Designing a minibinder for a Smg protein homolog

The binder covers a largely helical surface of a Smg homolog from Gammaproteobacteria, where aromatic and other hydrophobic side chains lie among acidic ones.

Target sequence: MYTVEEYRKIDTAGQGFLMFLEQINVLDATTREMVIDRVMDLDAASISLEDLKWVVLMVLFNVPGKETAYAQMEDLIFDEVDGPLH

The starting design is a three-helix minibinder of 78 residues: MSVRQQILELFEAALEELEREAEEAKREGDPEEKERAREKLARMIFAFAHFAAETGDPEDADEAYDLADRAAEVLMSL

In silico complex, binder last:
């Protein structure tokens, strides 16, 4: 769980994205807090939604037992990008 | 340091952990641990390559491709 002060670095779009990921069980409370911790460690005023998705992916990669969540997140990211290249 | 560069540091940290996992699997000779490490390495190579393709900064792209090459070398060693 994070405070209003801690999540100010994550804009409204990012907050909505994290809520969405939790609603579809890609994140749970523990991994959501880990994502927030990683974002708070960044030396920046805020994070874009584009960059937030990479932080989520790497957090899930590093948590033992979250291989299914990682695959789901990968599908969300790469299906949108991995359309017809030509 | 940009946010993208700091994300690359997270990528490198993740690869370092996976390198330790791969070395442990090699040392123990455990086929299941080796296969799990191969699968994780393949996923990381794909993610690093994809990050490199989507970033707008050629220096960040080069670093991500270097991480992908590093992961590929470990994968080939298993």
């Amino acid at each position: 769980m994070y405070t209003v002060e801690e999540y100010r670095k994550i804009d409204t779009a990012g907050q909505g994205f994290l809520m969405f990921l939790e609603q579809i069980n890609v994140l749970d409370a523990t991994t959501r807090e880990m994502v927030i911790d990683r974002v708070m460690d960044l030396d920046a005023a805020s994070i874009s939604l584009e960059d937030l998705k990479w932080v989520v992916l790497m957090v899930l990669f590093n948590v033992p037992g979250k291989e299914t969540a990682y695959a789901q997140m990968e599908d969300l990211i790469f299906d949108e990008v991995d359309g017809p290249l030509h | 340091m940009s946010v993208r560069q700091q994300i690359l540091e997270l990528f490198e940290a993740a690869l370092e952990e996976l390198e330790r996992e791969a070395e442990e699997a090699k040392r123990e000779g455990d086929p299941e641990e080796k296969e799990r490490a191969r699968e994780k390495l393949a996923r990381m190579i794909f993610a690093f390559a994809h990050f490199a393709a989507e970033t707008g900064d050629p220096e960040d792209a080069d670093e991500a491709y270097d991480l992908a090459d590093r992961a590929a070398e470990v994968l080939m060693s298993l």

All structures and outcomes here come from computer prediction, and none from an experiment. Mutations are always in the binder, and each variant is compared with the parent sequence, the best design up to that point.

Q: Do A14→S, H50→V and E54→R together improve, impair or maintain predicted binding?

A: They likely improve it, and all three enter the parent sequence. On helix 2, E54 sits near the like-charged target E50, whereas arginine forms salt bridges with target E50 and E80 and hydrogen-bonds to the backbone of target I77. V50 rests against target W54, where histidine met target F78. On helix 1, S14 adds a hydrogen bond to target N62. Turning repulsion into attraction plausibly helps, though the mutations are not separated.

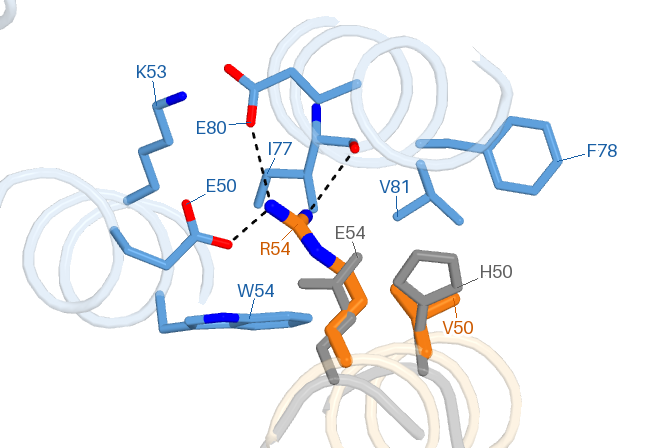
E54→R and H50→V near target E50, W54, I77 and E80, with old side chains gray, new ones orange and target residues blue. Each close-up shows one of several predicted models, with close polar atoms joined by dashes; a bond that most other predictions lack is treated as absent in the text.

Q: Do F48→E, F51→W and R54→E make the binder less effective?

A: Yes, it is predicted to be less effective. Glutamate gives up the salt bridges at 54 and faces target E50 again, a likely cost. W51 meets target W54 as phenylalanine did, while position 48 makes no lasting contact either way.

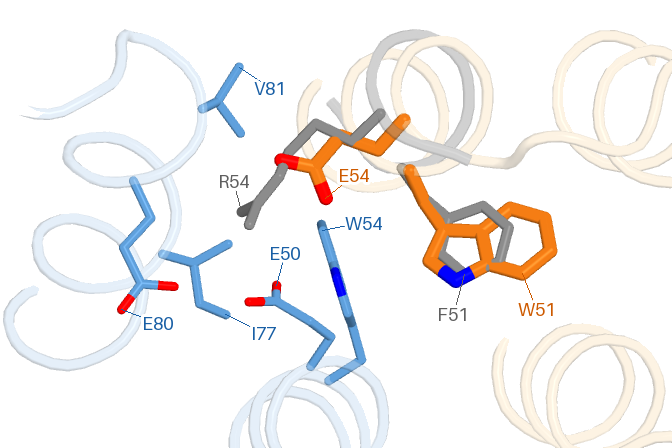
R54→E and F51→W near target E50, W54 and E80.

Q: Is weaker binding predicted with A47→L, F51→Y and R54→E?

A: Yes, weaker binding is predicted. L47 and Y51 both lie against target W54, but E54 only grazes the target. Those hydrophobic contacts apparently cannot make up for the arginine's lost bonds.

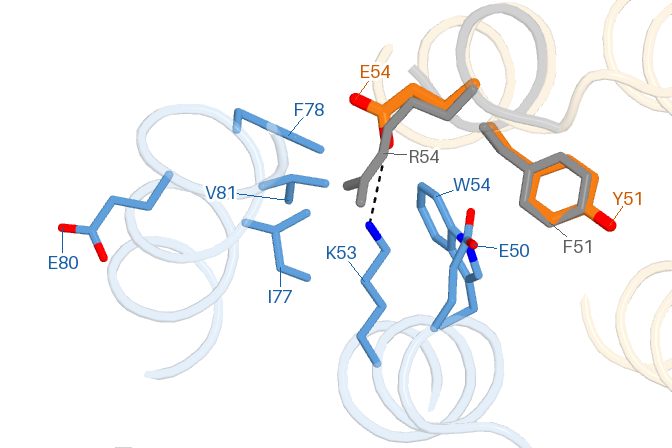
R54→E and F51→Y near target E50, W54 and E80.

Q: What affinity change is expected from F11→L and M44→L?

A: None to speak of is expected, so the parent sequence stays. L11, on helix 1, keeps target M58 but loses target W54. L44, on helix 2, covers target F61 as methionine did. Both sites remain hydrophobic, which may explain the tolerance.

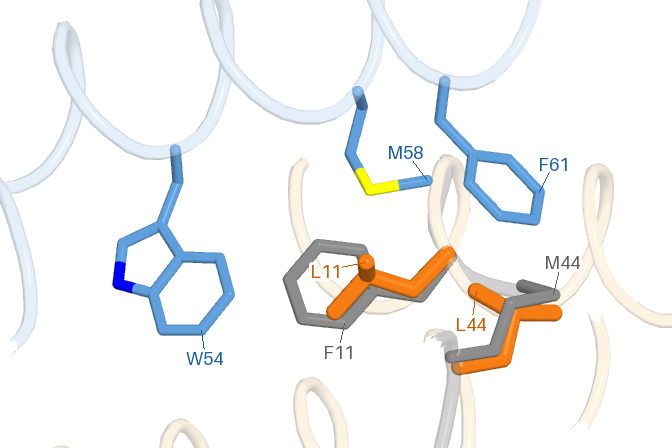
F11→L and M44→L beside target W54, M58 and F61.

Q: After F11→Y and R54→F, does predicted binding go down?

A: Yes, sharply. Y11 keeps the phenylalanine's contacts and adds a hydrogen bond to the backbone of target W54. F54, however, retains only target V81, and an uncharged ring cannot form salt bridges with the nearby glutamates, probably a heavy loss.

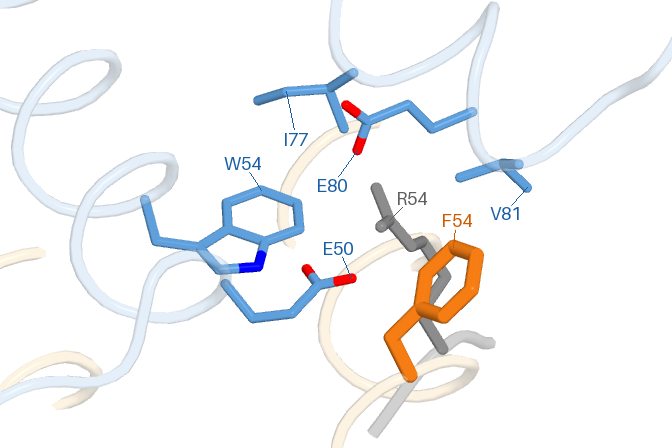
R54→F near target E50, I77, E80 and V81.

Q: Is binding expected to improve, suffer or hold with R4→P, S14→D and D62→R?

A: It likely suffers. Proline loses R4's salt bridge to target D51 and may disturb helix 1. D14 still hydrogen-bonds to target N62, and position 62 on the binder's third helix stays clear of the target.

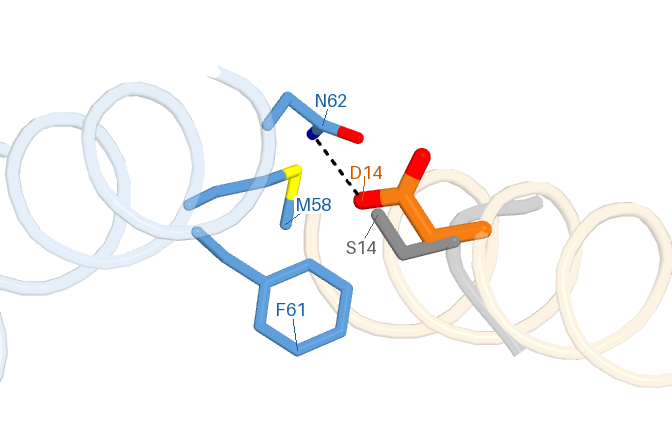
S14→D beside target M58, F61 and N62.

Q: Do Q6→L and K40→E render the binder less effective?

A: Yes, much less effective in the prediction. Leucine touches target R38 and L42 but cannot make glutamine's hydrogen bond to the backbone of target D43. E40 still meets target F61, yet brings negative charge toward an acidic protein. Either change could be responsible.

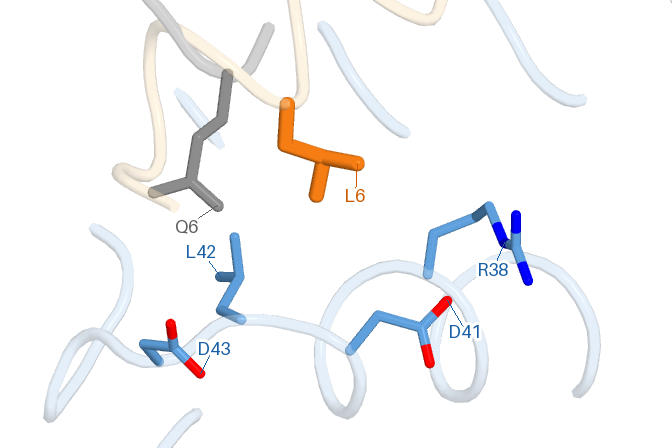
Q6→L near target R38, L42 and D43.

Q: Is the L18→I, R54→D variant expected to bind less well than the parent sequence?

A: Yes, it is expected to. I18 preserves the contact with target F61. Aspartate trades the arginine's bonds for a like charge beside target E50, the more probable cause.

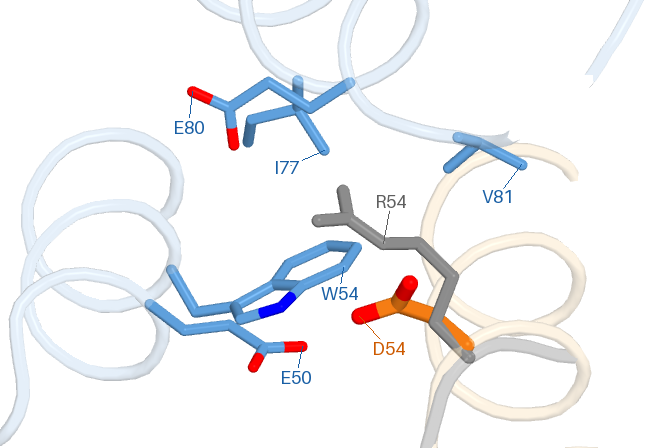
R54→D near target E50, I77 and E80.

Q: How is affinity expected to change with R4→Y, F11→Q and R54→K?

A: A large decrease is expected. Y4 reaches target W54 but forfeits the salt bridge to target D51, and polar Q11 keeps only target M58. K54 pairs with target E80, but lacks the backbone hydrogen bond and approaches the positive target K53. The damage may be spread across all three.

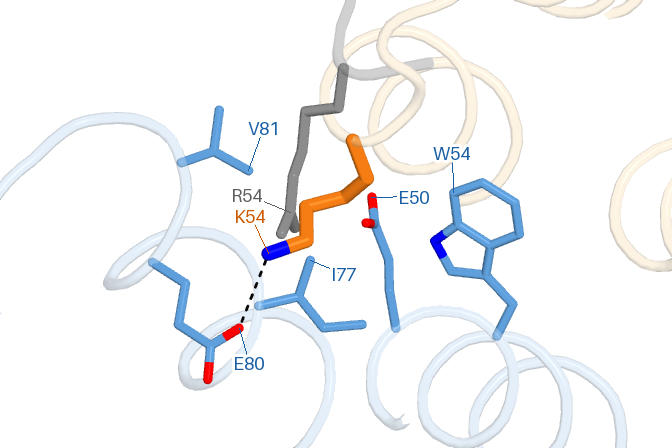
R54→K near target E50, I77 and E80.

Q: Does modelled binding fall after K40→M and M44→V?

A: No, it stays level, and neither mutation is kept. Both helix 2 positions touch target F61 before and after, suggesting that this ring accepts various aliphatic partners.

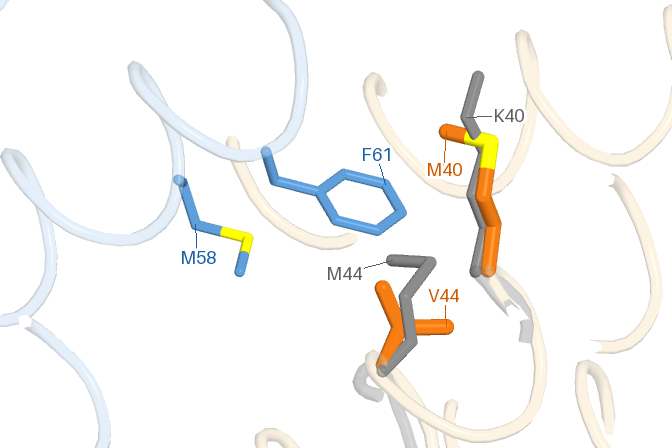
M44→V and K40→M beside target M58 and F61.

Q: Will Q6→M, L10→I and F11→W improve, impair or maintain predicted binding?

A: They likely impair it. Methionine stays against target L42 and D43 without glutamine's hydrogen bond. I10 adds target M58, while bulky W11 shifts from target W54 toward target L57 and F61. The new hydrophobic contacts seem not to repay those losses.

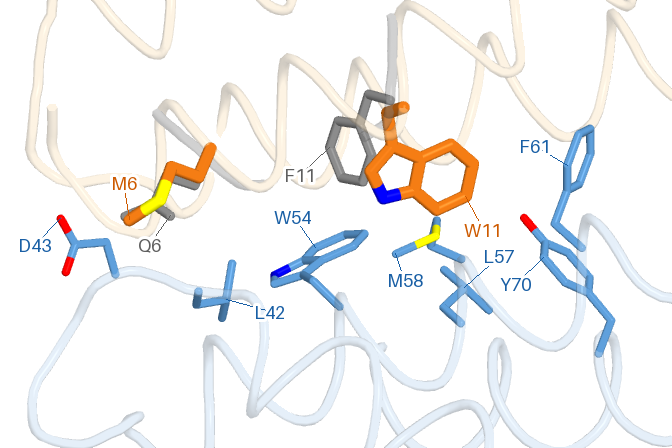
F11→W and Q6→M near target L42, D43, W54, M58 and F61.

Q: Is the binder less effective with M44→L and F46→R?

A: No, it is predicted to be more effective, and both join the parent sequence. On helix 2, R46 keeps the phenylalanine's contact with target F78 and adds a salt bridge to target E74. L44 stays on target F61. Since M44→L appeared earlier in a neutral variant, arginine is the likelier contributor.

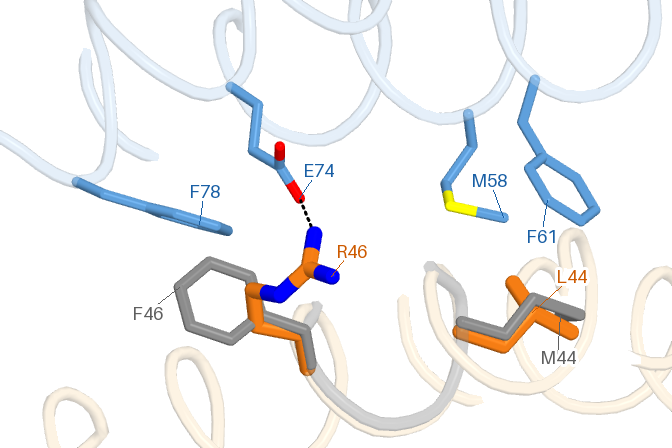
F46→R and M44→L near target F61, E74 and F78.

Q: Is poorer binding expected from R4→F, L18→N and A47→S?

A: Yes, far poorer binding is expected. S47 gains a hydrogen bond to target Y70, but F4 loses the salt bridge to target D51. Position 18 only brushes target F61 either way. The missing charge pair, or polar groups beside hydrophobic surface, may be to blame.

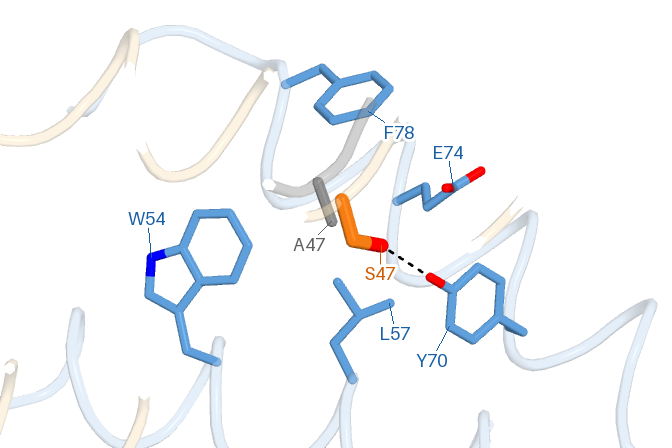
A47→S near target W54, L57 and Y70.

Q: What is the expected affinity change for L10→N, L44→F and A47→V?

A: A large predicted decrease. N10 leaves target R38 for target M58, F44 stays on target F61, and V47 presses against target W54 and L57. Meanwhile binder F11 loses target W54, so the extra bulk may be displacing existing contacts.

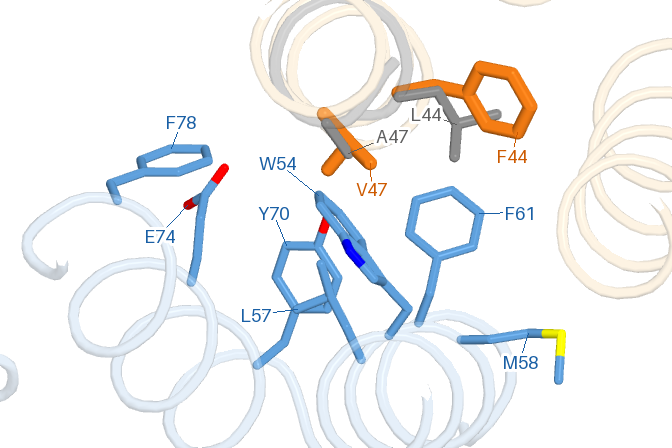
A47→V and L44→F near target W54, L57 and F61.

Q: After R43→K and L44→F, does binding go down in the model?

A: Yes, steeply. K43, on helix 2, keeps target F61 and Y70 but loses target E67, while F44 adds target M58. The contacts do not explain so large a drop, though both F44 variants fare badly, hinting that a ring fits poorly here.

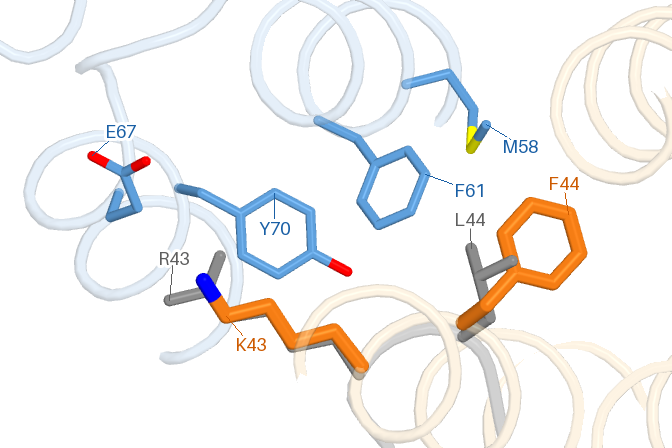
R43→K and L44→F near target M58, F61, E67 and Y70.

Q: Do M1→N, S14→F and R46→Y raise, lower or maintain predicted binding?

A: They lower it greatly. F14 spreads over target M58, F61 and N62 but lacks serine's hydrogen bond. Y46 keeps target F78 without the salt bridge to target E74. Position 1 hardly reaches the target, so the lost polar bonds, or crowding at 14, are the likelier causes.

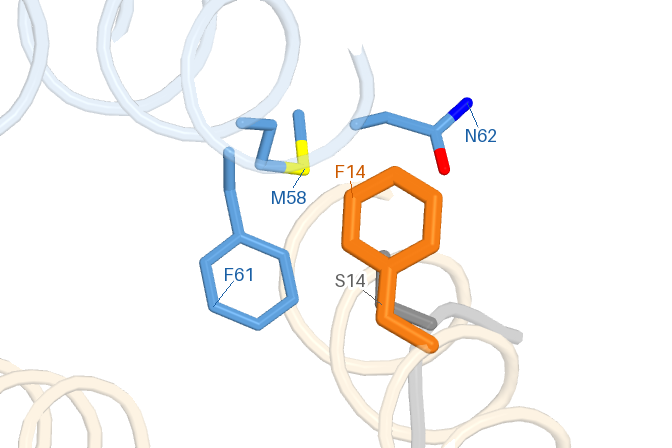
S14→F beside target M58, F61 and N62.

Q: Do L10→M, R43→K and F48→E leave the binder less effective?

A: No, it is predicted to be more effective, and all three are carried forward. On helix 1, M10 keeps target R38 and also reaches target V55, perhaps through its longer, flexible chain. K43 retains only target Y70, E48 makes no lasting contact, and binder L18 returns to target F61. The gain cannot be assigned to one mutation, but K43 is evidently tolerated here, which points to F44 in the earlier pairing.

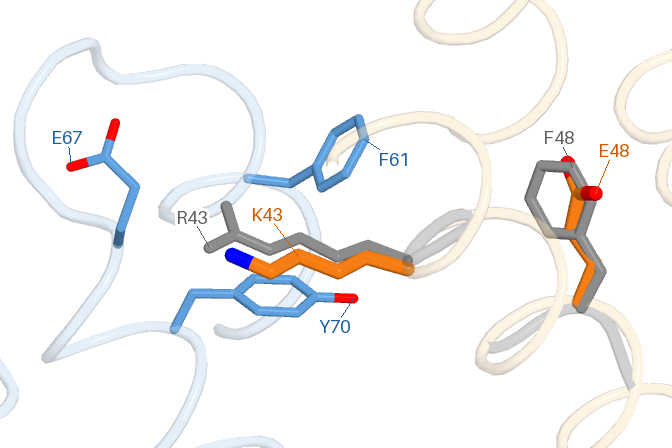
R43→K and F48→E, shown with target F61, E67 and Y70.

Q: Is weaker binding expected with I7→V and F11→D?

A: Yes, much weaker binding is predicted. The shorter V7 lets go of target D51 and only skims target W54. D11 also loses that tryptophan and puts a charge against target M58. Together they probably hollow out helix 1's hydrophobic contact.

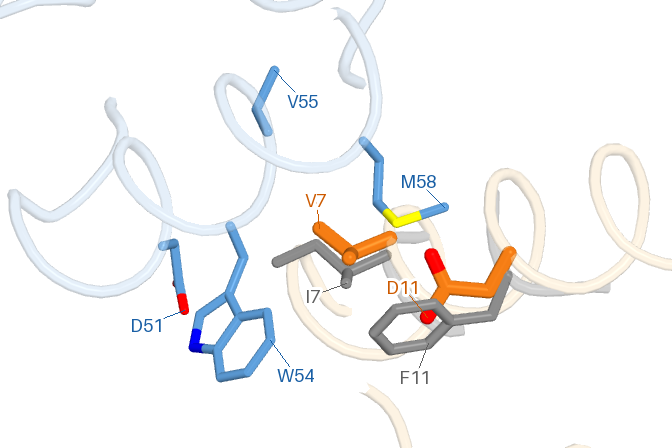
I7→V and F11→D near target D51, W54, V55 and M58.

The best design overall carries L10→M, A14→S, R43→K, M44→L, F46→R, F48→E, H50→V and E54→R. Its interface is modelled with confidence, and it is predicted to bind far better than the starting design.

Final sequence: MSVRQQILEMFEASLEELEREAEEAKREGDPEEKERAREKLAKLIRAEAVFAARTGDPEDADEAYDLADRAAEVLMSL

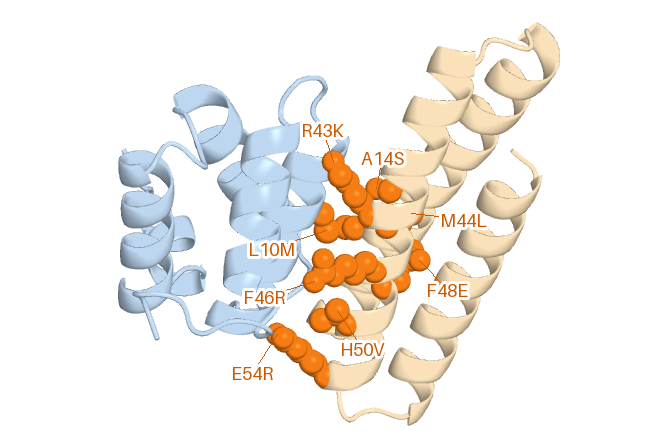
The final complex, with the target pale blue, the binder pale orange and side chains that differ from the start as orange spheres.

The predictions favor a hydrophobic center: binder I7, M10, F11, V50 and F51 over target W54, V55 and M58, with aliphatic side chains at binder 18 and 44 against target F61. Around it, they favor hydrogen bonds from binder Q6 to the backbone of target D43 and from binder S14 to target N62.

They also favor arginine at binder 4, 46 and 54, near target D51, E74 and E50/E80 respectively. Only R4's salt bridge persists in the final model, where R46 rests on target F78 and R54 bonds to the backbone of target I77, so the other charge pairs are less certain.

Although every variant combines mutations, the predictions argue against replacing those arginines, especially with an acid at 54, and against removing Q6's hydrogen bond, putting polar residues at 11, or placing phenylalanine at 14 or 44.